The target is a DUF2599 domain-containing protein from an unclassified Rathayibacter.

Target sequence: MEVSVSSAGIEVIDNGDGSQTIPLSRSDGSLQVVTVIETPSAPRAYSVGVDLPAGTALSDAGNGALLAIAPDGTMALGVAPAWAYDAAGVAVPTRYEVTGSVITQVVEHDSGEYQYPITADPWLGQRLFSPMTVNRKGAFQGRAVYSGRLTAWGVAMGAGNLGYTILSTAGWEEFASSWSAVRNSRSMYQQDQCHALWGRAIIGAGIHWDLEAVRPANANWADVLSHKCNW

Starting minibinder sequence: DAVKKFLDEVRPIAIYILAEKLDSPEEVERAFKEVFREHFRELGFSDEEIEELYEEHRESFALNIRVMYGHVRRERERFR

In silico complex, binder last:
Amino acid sequence: MEVSVSSAGIEVIDNGDGSQTIPLSRSDGSLQVVTVIETPSAPRAYSVGVDLPAGTALSDAGNGALLAIAPDGTMALGVAPAWAYDAAGVAVPTRYEVTGSVITQVVEHDSGEYQYPITADPWLGQRLFSPMTVNRKGAFQGRAVYSGRLTAWGVAMGAGNLGYTILSTAGWEEFASSWSAVRNSRSMYQQDQCHALWGRAIIGAGIHWDLEAVRPANANWADVLSHKCNW
Amino acid sequence: DAVKKFLDEVRPIAIYILAEKLDSPEEVERAFKEVFREHFRELGFSDEEIEELYEEHRESFALNIRVMYGHVRRERERFR
Repeated sequence: MEVSVSSAGIEVIDNGDGSQTIPLSRSDGSLQVVTVIETPSAPRAYSVGVDLPAGTALSDAGNGALLAIAPDGTMALGVAPAWAYDAAGVAVPTRYEVTGSVITQVVEHDSGEYQYPITADPWLGQRLFSPMTVNRKGAFQGRAVYSGRLTAWGVAMGAGNLGYTILSTAGWEEFASSWSAVRNSRSMYQQDQCHALWGRAIIGAGIHWDLEAVRPANANWADVLSHKCNW
Repeated sequence: DAVKKFLDEVRPIAIYILAEKLDSPEEVERAFKEVFREHFRELGFSDEEIEELYEEHRESFALNIRVMYGHVRRERERFR
């Protein structure tokens, strides 16, 4: 296994088996561990170890994502759903297998005729939103709007069956840890939960979350649903 | 697809409500399974079809319930 640095300064690890690993740090703090599969003789399975808090394990989120929630409700680590594509952009079957703190991506590049190289990555992160901002137009905190924009990684984490759970738990904690006014507001908690439910279902409308301090709390979830998060 | 509609629209709300009311993830799962059964019976599924469908998703439901239970109970305690 040899490590080199490309002319663009990107670390490239030659695995010595017909594959390469390229760790890519992104500006939102996420990390893509790109695997480049050069030939049909390369392995199907590619492992990366991660650090997890004691007593915390990665769990399959049911949509291909992996999730570890710390005891305080923060996301210790998220891994976006597995993907792999050949040189022509054709999807290659892939999945994660987790043993303890080791993530193995299985890429079934021998299941069909694919054009090499094939690329795959685990996409790891901790932050669903960036930027997170507040607007206090003209007055005190009673009219403040607390805003967060889902990152591309955040959108990827929110996809599929467990996406609501991820957005409603870890997503809430990102807002609540940013501002004590948000953490202490039942109304903004309800607004956050509503965005998690409905924001995923409406393409293009769901990546900008606004929590409004002036909006009263609801006592009844049926009322929240009937207003589609605009009460 | 009836299954997708249930997973997207009914499951999140049912789990949240049950997690607010019940005192363990195990109790939530038992109650959620009854919500699942009632939903699909109304849609005309047989008991055998319902059990197969539930088993197909059992691990995902258990994970969702465990995570949501912890979260909901923590936030309930915060707001009393």

All structures and effects described here come from computer modelling, and real binding may differ.

What does L7F+E75R, in the binder's first and third helices, do to the starting design?

Prediction: A large loss. Binder L7 only grazes target N161, while E75 lies against target W172 and Y189 and hydrogen-bonds to W172. Arginine would remove the repulsion from target E173, yet the variant cannot be placed reliably, so its contacts are unknown.

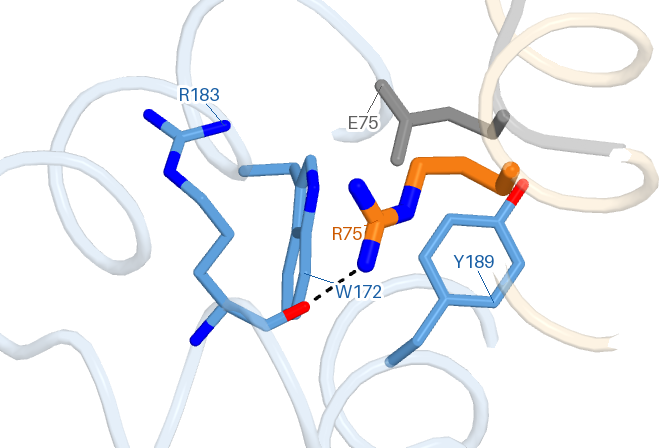
E75R near target W172, R183 and Y189, with the old side chain gray, the new one orange and target residues blue. Throughout, dashed lines are the polar contacts of just the one model drawn; the text follows the consensus of the predictions, so the two can differ.

How does R78W+F79H, at the end of the third helix, fare?

Prediction: Binding is expected to weaken sharply, with no dependable binding position. Binder R78 sits beside the like-charged target R183, and F79 rests on target N184, S185, R186 and Y189. The smaller, more polar histidine may cover that patch poorly, or tryptophan may not fit.

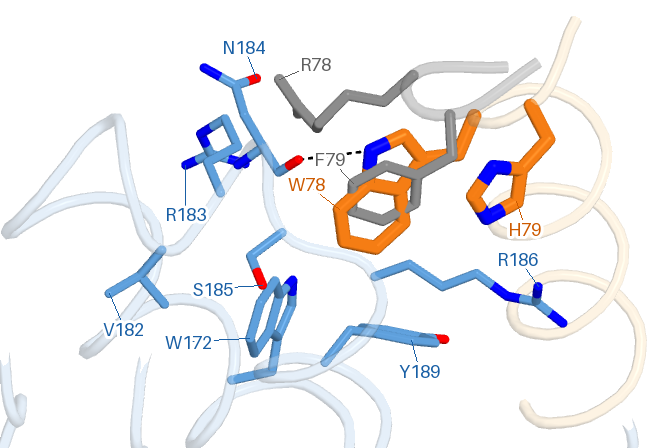
R78W+F79H near target R183, N184, S185, R186 and Y189.

What about L63V+N64W, earlier in the same helix?

Prediction: A large loss, and the placement is again uncertain. Both original residues touch target L162, and N64 hydrogen-bonds to target T165. Valine has less reach, and tryptophan may be too bulky for this spot.

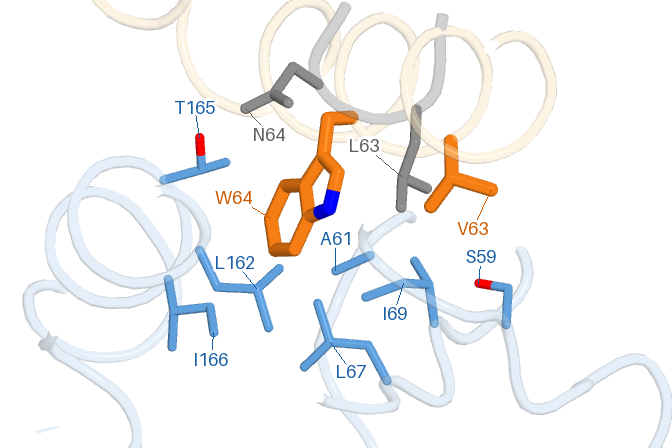
L63V+N64W near target L162 and T165.

What happens with Y69F+F79Y, which removes one hydroxyl and adds another?

Prediction: Expected affinity falls steeply, and no reliable complex emerges. Binder Y69 has no lasting target contact, so suspicion falls on the hydroxyl added at 79, though an effect of Y69F on the binder's fold is possible.

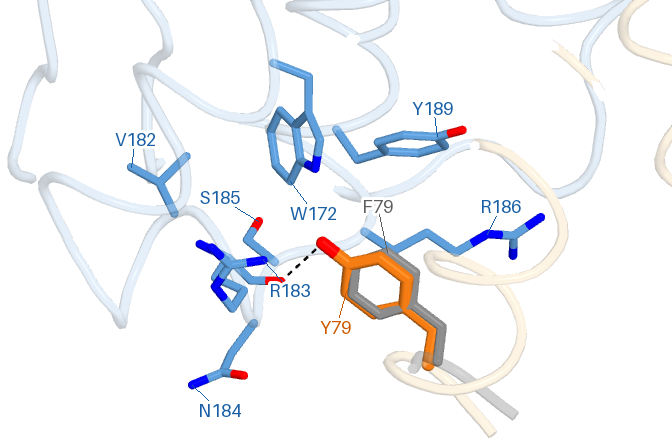
F79Y near target N184, S185, R186 and Y189.

How does N64S+E75M change the third helix's grip?

Prediction: A gain, making this the best design so far. Binder S64 leaves target L162 but keeps the hydrogen bond to T165. M75 gives up the hydrogen bond to target W172, still lies against W172 and Y189, and carries no charge to repel E173. A flexible, nonpolar chain plausibly suits those aromatic rings. Binder V67 also reaches target T169.

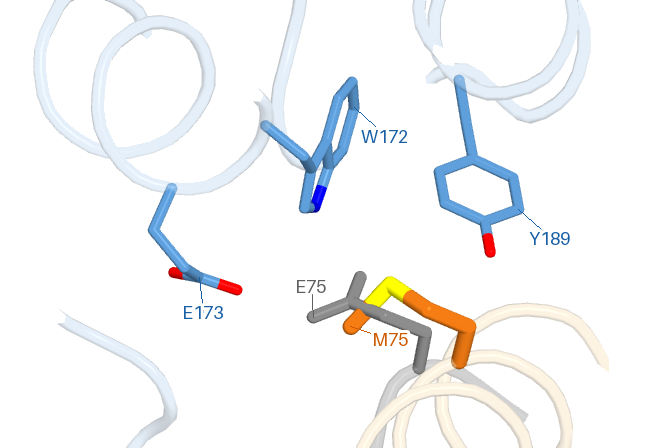
E75M near target W172, E173 and Y189.

With N64S+E75M carried forward, what does V67E+R74L do?

Prediction: It is predicted to weaken binding greatly. Binder V67 sits against target T165 and T169, whereas glutamate only brushes T169. L74 loses arginine's faint contact with target D72 and G73, and binder S64 loses its hydrogen bond. A charge probably fits badly where valine covered the threonines.

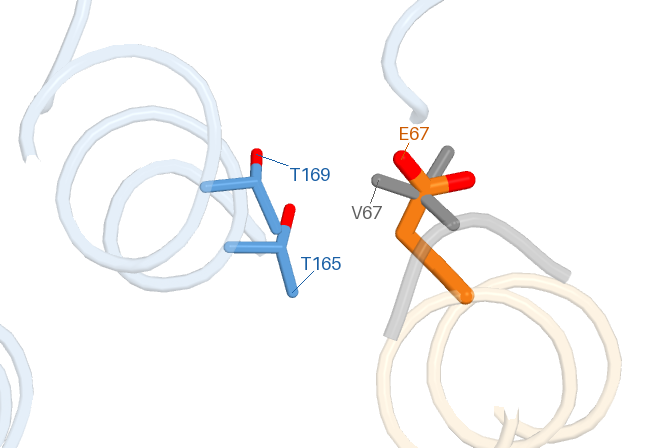
V67E near target T165 and T169.

What follows from L7R+M68E, which puts charges in the first and third helices?

Prediction: The pair is expected to enhance affinity and becomes the best design so far. Where leucine grazed target N161, R7 lies against it and forms a hydrogen bond. E68 keeps methionine's contact with target T165, adds a hydrogen bond to it and reaches Y164. Long chains with polar tips seem to suit both sites. Meanwhile, binder H71 trades hydrogen bonds to target S168 and Y189 for one to E173, and binder Y16 loses its bond to target W221.

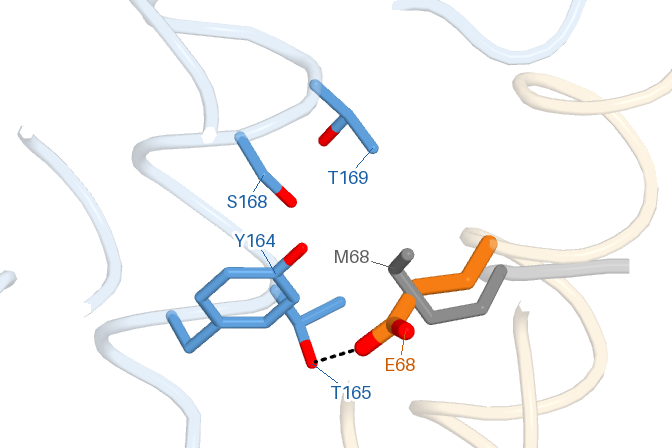
M68E near target Y164 and T165.

Building on that design, how does L63S+R78Y do in the third helix?

Prediction: A large loss. Binder L63 covers target S59, L67 and L162, while serine touches only A61. Y78 stays against target R183 and gains a hydrogen bond to N184, but binder R11 and S64 lose theirs to target N161 and T165. Losing leucine's nonpolar bulk is a likely cause.

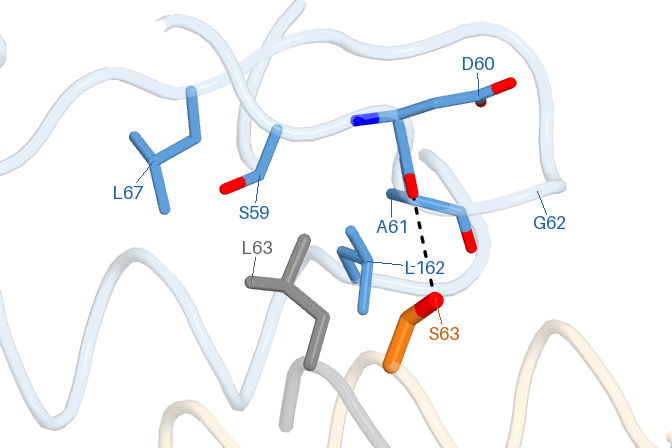
L63S near target S59, A61, L67 and L162.

What about V72I+R74D, further along that helix?

Prediction: Binding is predicted to weaken markedly, and the variant finds no convincing position. Binder V72 hardly reaches target Y189, while R74 hydrogen-bonds to the backbone of target D72. Aspartate cannot donate that bond and may be repelled by D72.

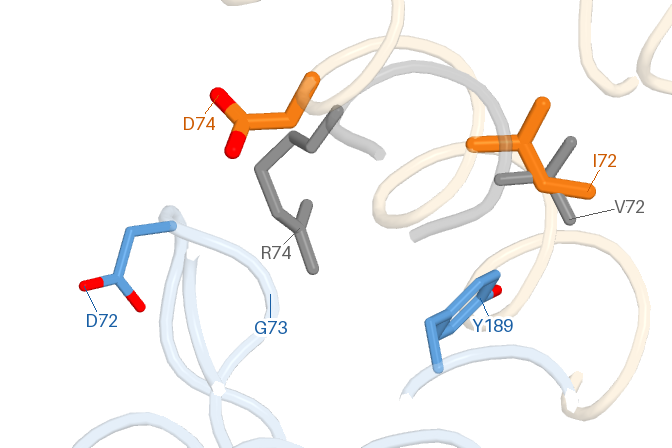
V72I+R74D, overlaid on the earlier design's pose, near target D72, G73 and Y189.

What does E68T+H71F do in the middle of the third helix?

Prediction: A large loss. T68 only skims target Y164 and T165, without glutamate's hydrogen bond. F71 keeps histidine's contacts with target T169, W172 and Y189 and adds S168 and Q193, but cannot hydrogen-bond to E173. The broader contact apparently fails to make up for the missing polar bonds.

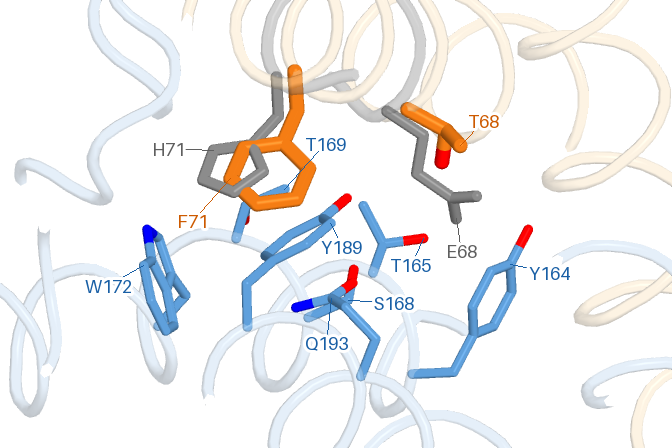
E68T+H71F near target Y164, T165, T169, W172 and Y189.

How does E59N+S64N, which restores the original residue at 64, compare?

Prediction: It is expected to reduce affinity. N59 loses glutamate's slight contact with target D60. N64 still hydrogen-bonds to target T165 but no longer nestles against it, and binder R11 loses its bond to the backbone of target N161. The smaller serine may allow a closer fit.

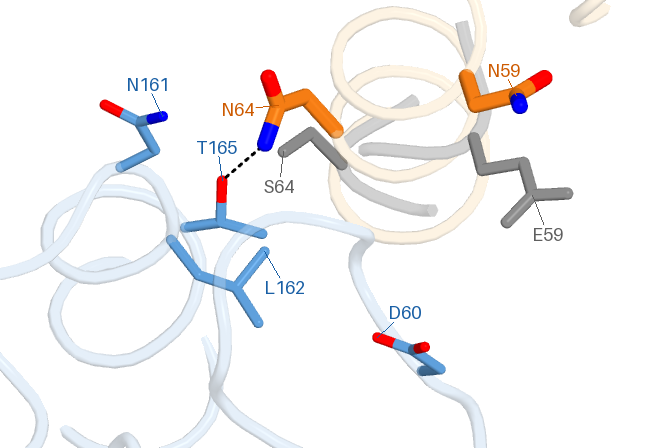
E59N+S64N near target D60 and T165.

What comes of V67Q+R74Y in the same helix?

Prediction: A large loss, with no trustworthy placement. Binder V67 touches target I69, T165 and T169, and R74 bonds to the backbone of target D72. As with V67E+R74L, either a polar residue at 67 or the missing arginine could be responsible.

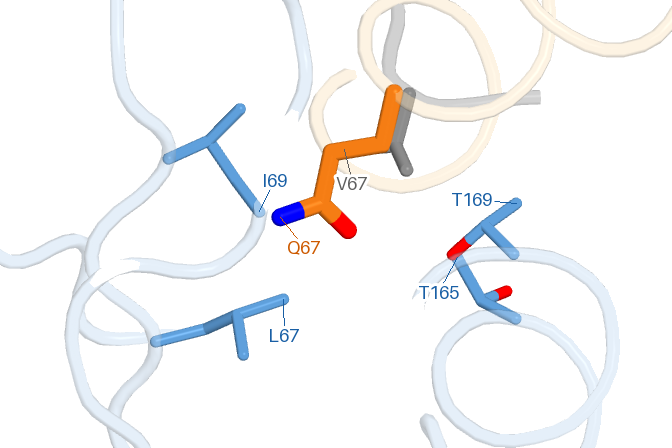
V67Q, overlaid on the earlier design's pose, near target I69, T165 and T169.

And I65V+V67I, which shortens one nonpolar side chain and lengthens another?

Prediction: This pair is predicted to strengthen binding and is now the best design so far. Binder position 65 stays out of steady contact, and I67 touches the same target I69, T165 and T169 as valine. The contacts do not explain the gain, though isoleucine may fill the space more snugly.

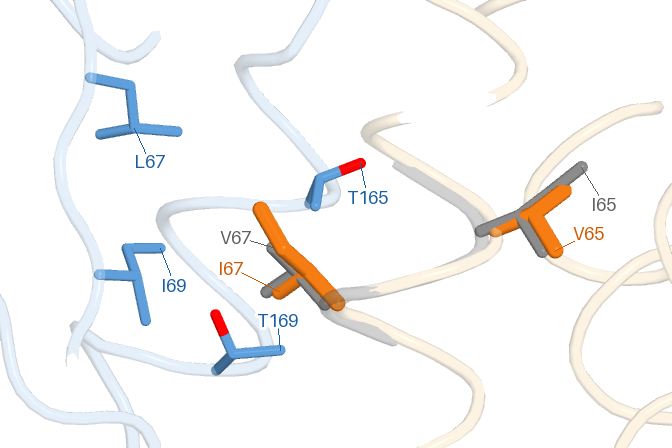
I65V+V67I near target I69, T165 and T169.

With those substitutions kept, what does R7Q+M75Q do to the first and third helices?

Prediction: Expected affinity drops sharply. Q7 loses arginine's hydrogen bond and only grazes target N161. Q75 hydrogen-bonds to target W172 and still touches Y189, but loses methionine's close fit against W172. The original glutamate also made that bond, which suggests that nonpolar cover is worth more here, although R7Q may account for the loss.

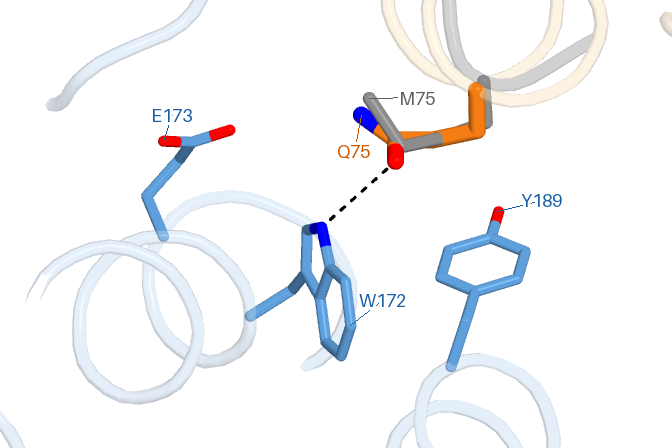
M75Q near target W172, E173 and Y189.

What about I13T+R80A, in the first helix and at the binder's tail?

Prediction: Essentially no change, so the best design so far stands. T13 touches target L225 as isoleucine does, and A80 gives up only a glancing contact with target R186. Both positions seem tolerant.

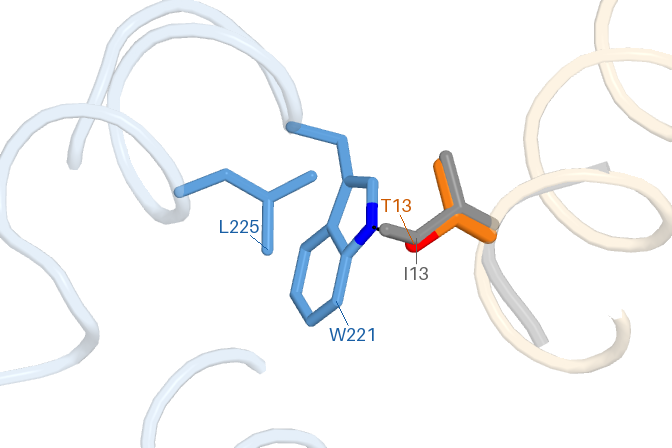
I13T near target W221 and L225.

How does R11N+S64F, in the first and third helices, fare?

Prediction: A large loss, and the complex cannot be modelled reliably. Binder R11 hydrogen-bonds to the backbone of target N161, and S64 to target T165. Asparagine may be too short to reach, while phenylalanine cannot make serine's bond and, like tryptophan earlier, may crowd the site.

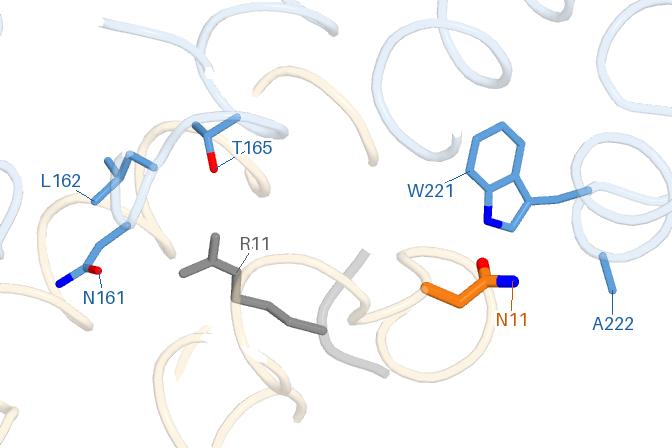
R11N, overlaid on the earlier design's pose, near target N161 and L162.

What does V28A+R74K, in the second and third helices, do?

Prediction: It is predicted to weaken binding. Binder position 28 has no steady target contact either way. K74 stays against target D72, shifts arginine's backbone hydrogen bond from target P71 to D72 and adds a salt bridge to E173. Binder L63 slips off target S59. These contacts leave the loss largely unexplained, and alanine may loosen the binder's own fold.

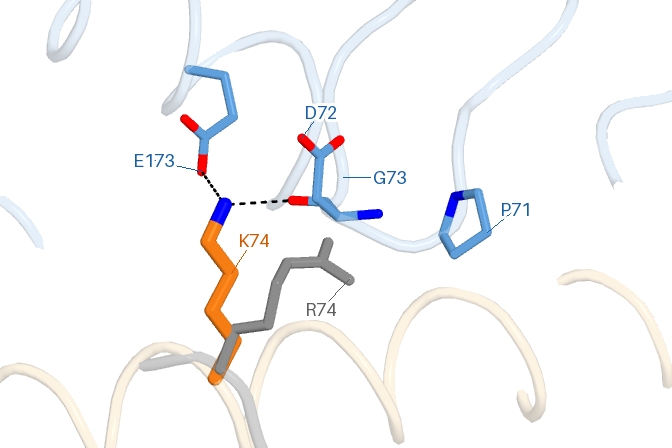
R74K near target P71, D72 and E173.

What happens with R78I+F79E at the end of the third helix?

Prediction: Binding is expected to weaken greatly, with no credible placement. Isoleucine removes the like charge beside target R183, but glutamate replaces the ring resting on target N184, S185, R186 and Y189. Every design that changes F79 fares badly, suggesting the ring matters, though each also carries another substitution.

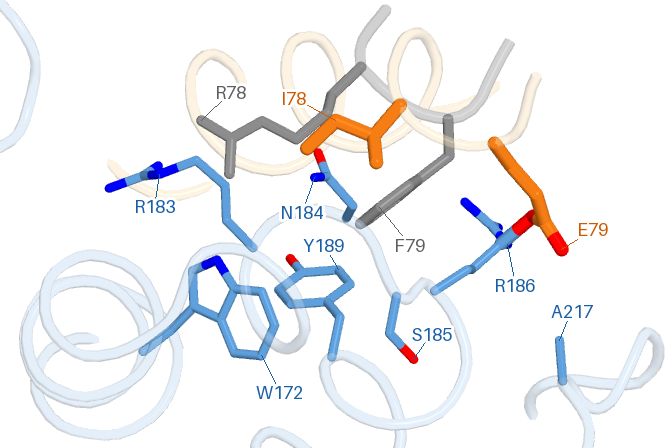
R78I+F79E near target R183, N184, S185, R186 and Y189.

The best design overall carries L7R+N64S+I65V+V67I+M68E+E75M. It has a confidently modelled interface and a large predicted gain over the start.

Final sequence: DAVKKFRDEVRPIAIYILAEKLDSPEEVERAFKEVFREHFRELGFSDEEIEELYEEHRESFALSVRIEYGHVRRMRERFR

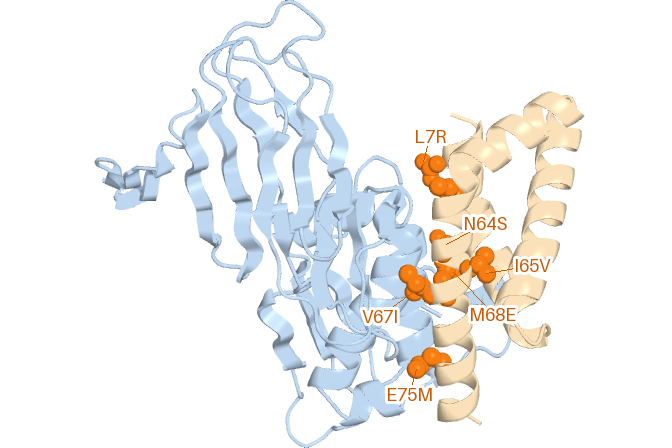
The final complex, with the target pale blue, the binder pale orange and side chains that differ from the start as orange spheres.

What does this target want from a binder? Substitutions came in pairs, so individual preferences are inferences. Along the third helix, the predictions favor nonpolar side chains at four sites: L63 against target S59 and L162, I67 against target I69, T165 and T169, M75 against target W172 and Y189, and F79 on target N184 to R186 and Y189. Between them they favor hydrogen-bonding residues: a small S64 and a longer E68 for target T165, H71 for target E173, and R74 for the target loop at P71 and D72.

In the first helix, they favor long hydrogen-bond donors at 7 and 11 for target N161. Binder D8 pairs with target R200, and binder P12 and Y16 rest on target Y164, L197 and W221, though none of these was varied.

The predictions argue against bulky rings at 64, shorter side chains at 63 or 68, polar residues at 67 or 75, and replacing H71, R74 or F79. Removing the like charge at binder R78 never accompanies a predicted gain, and a new hydrogen bond or salt bridge does not guarantee one.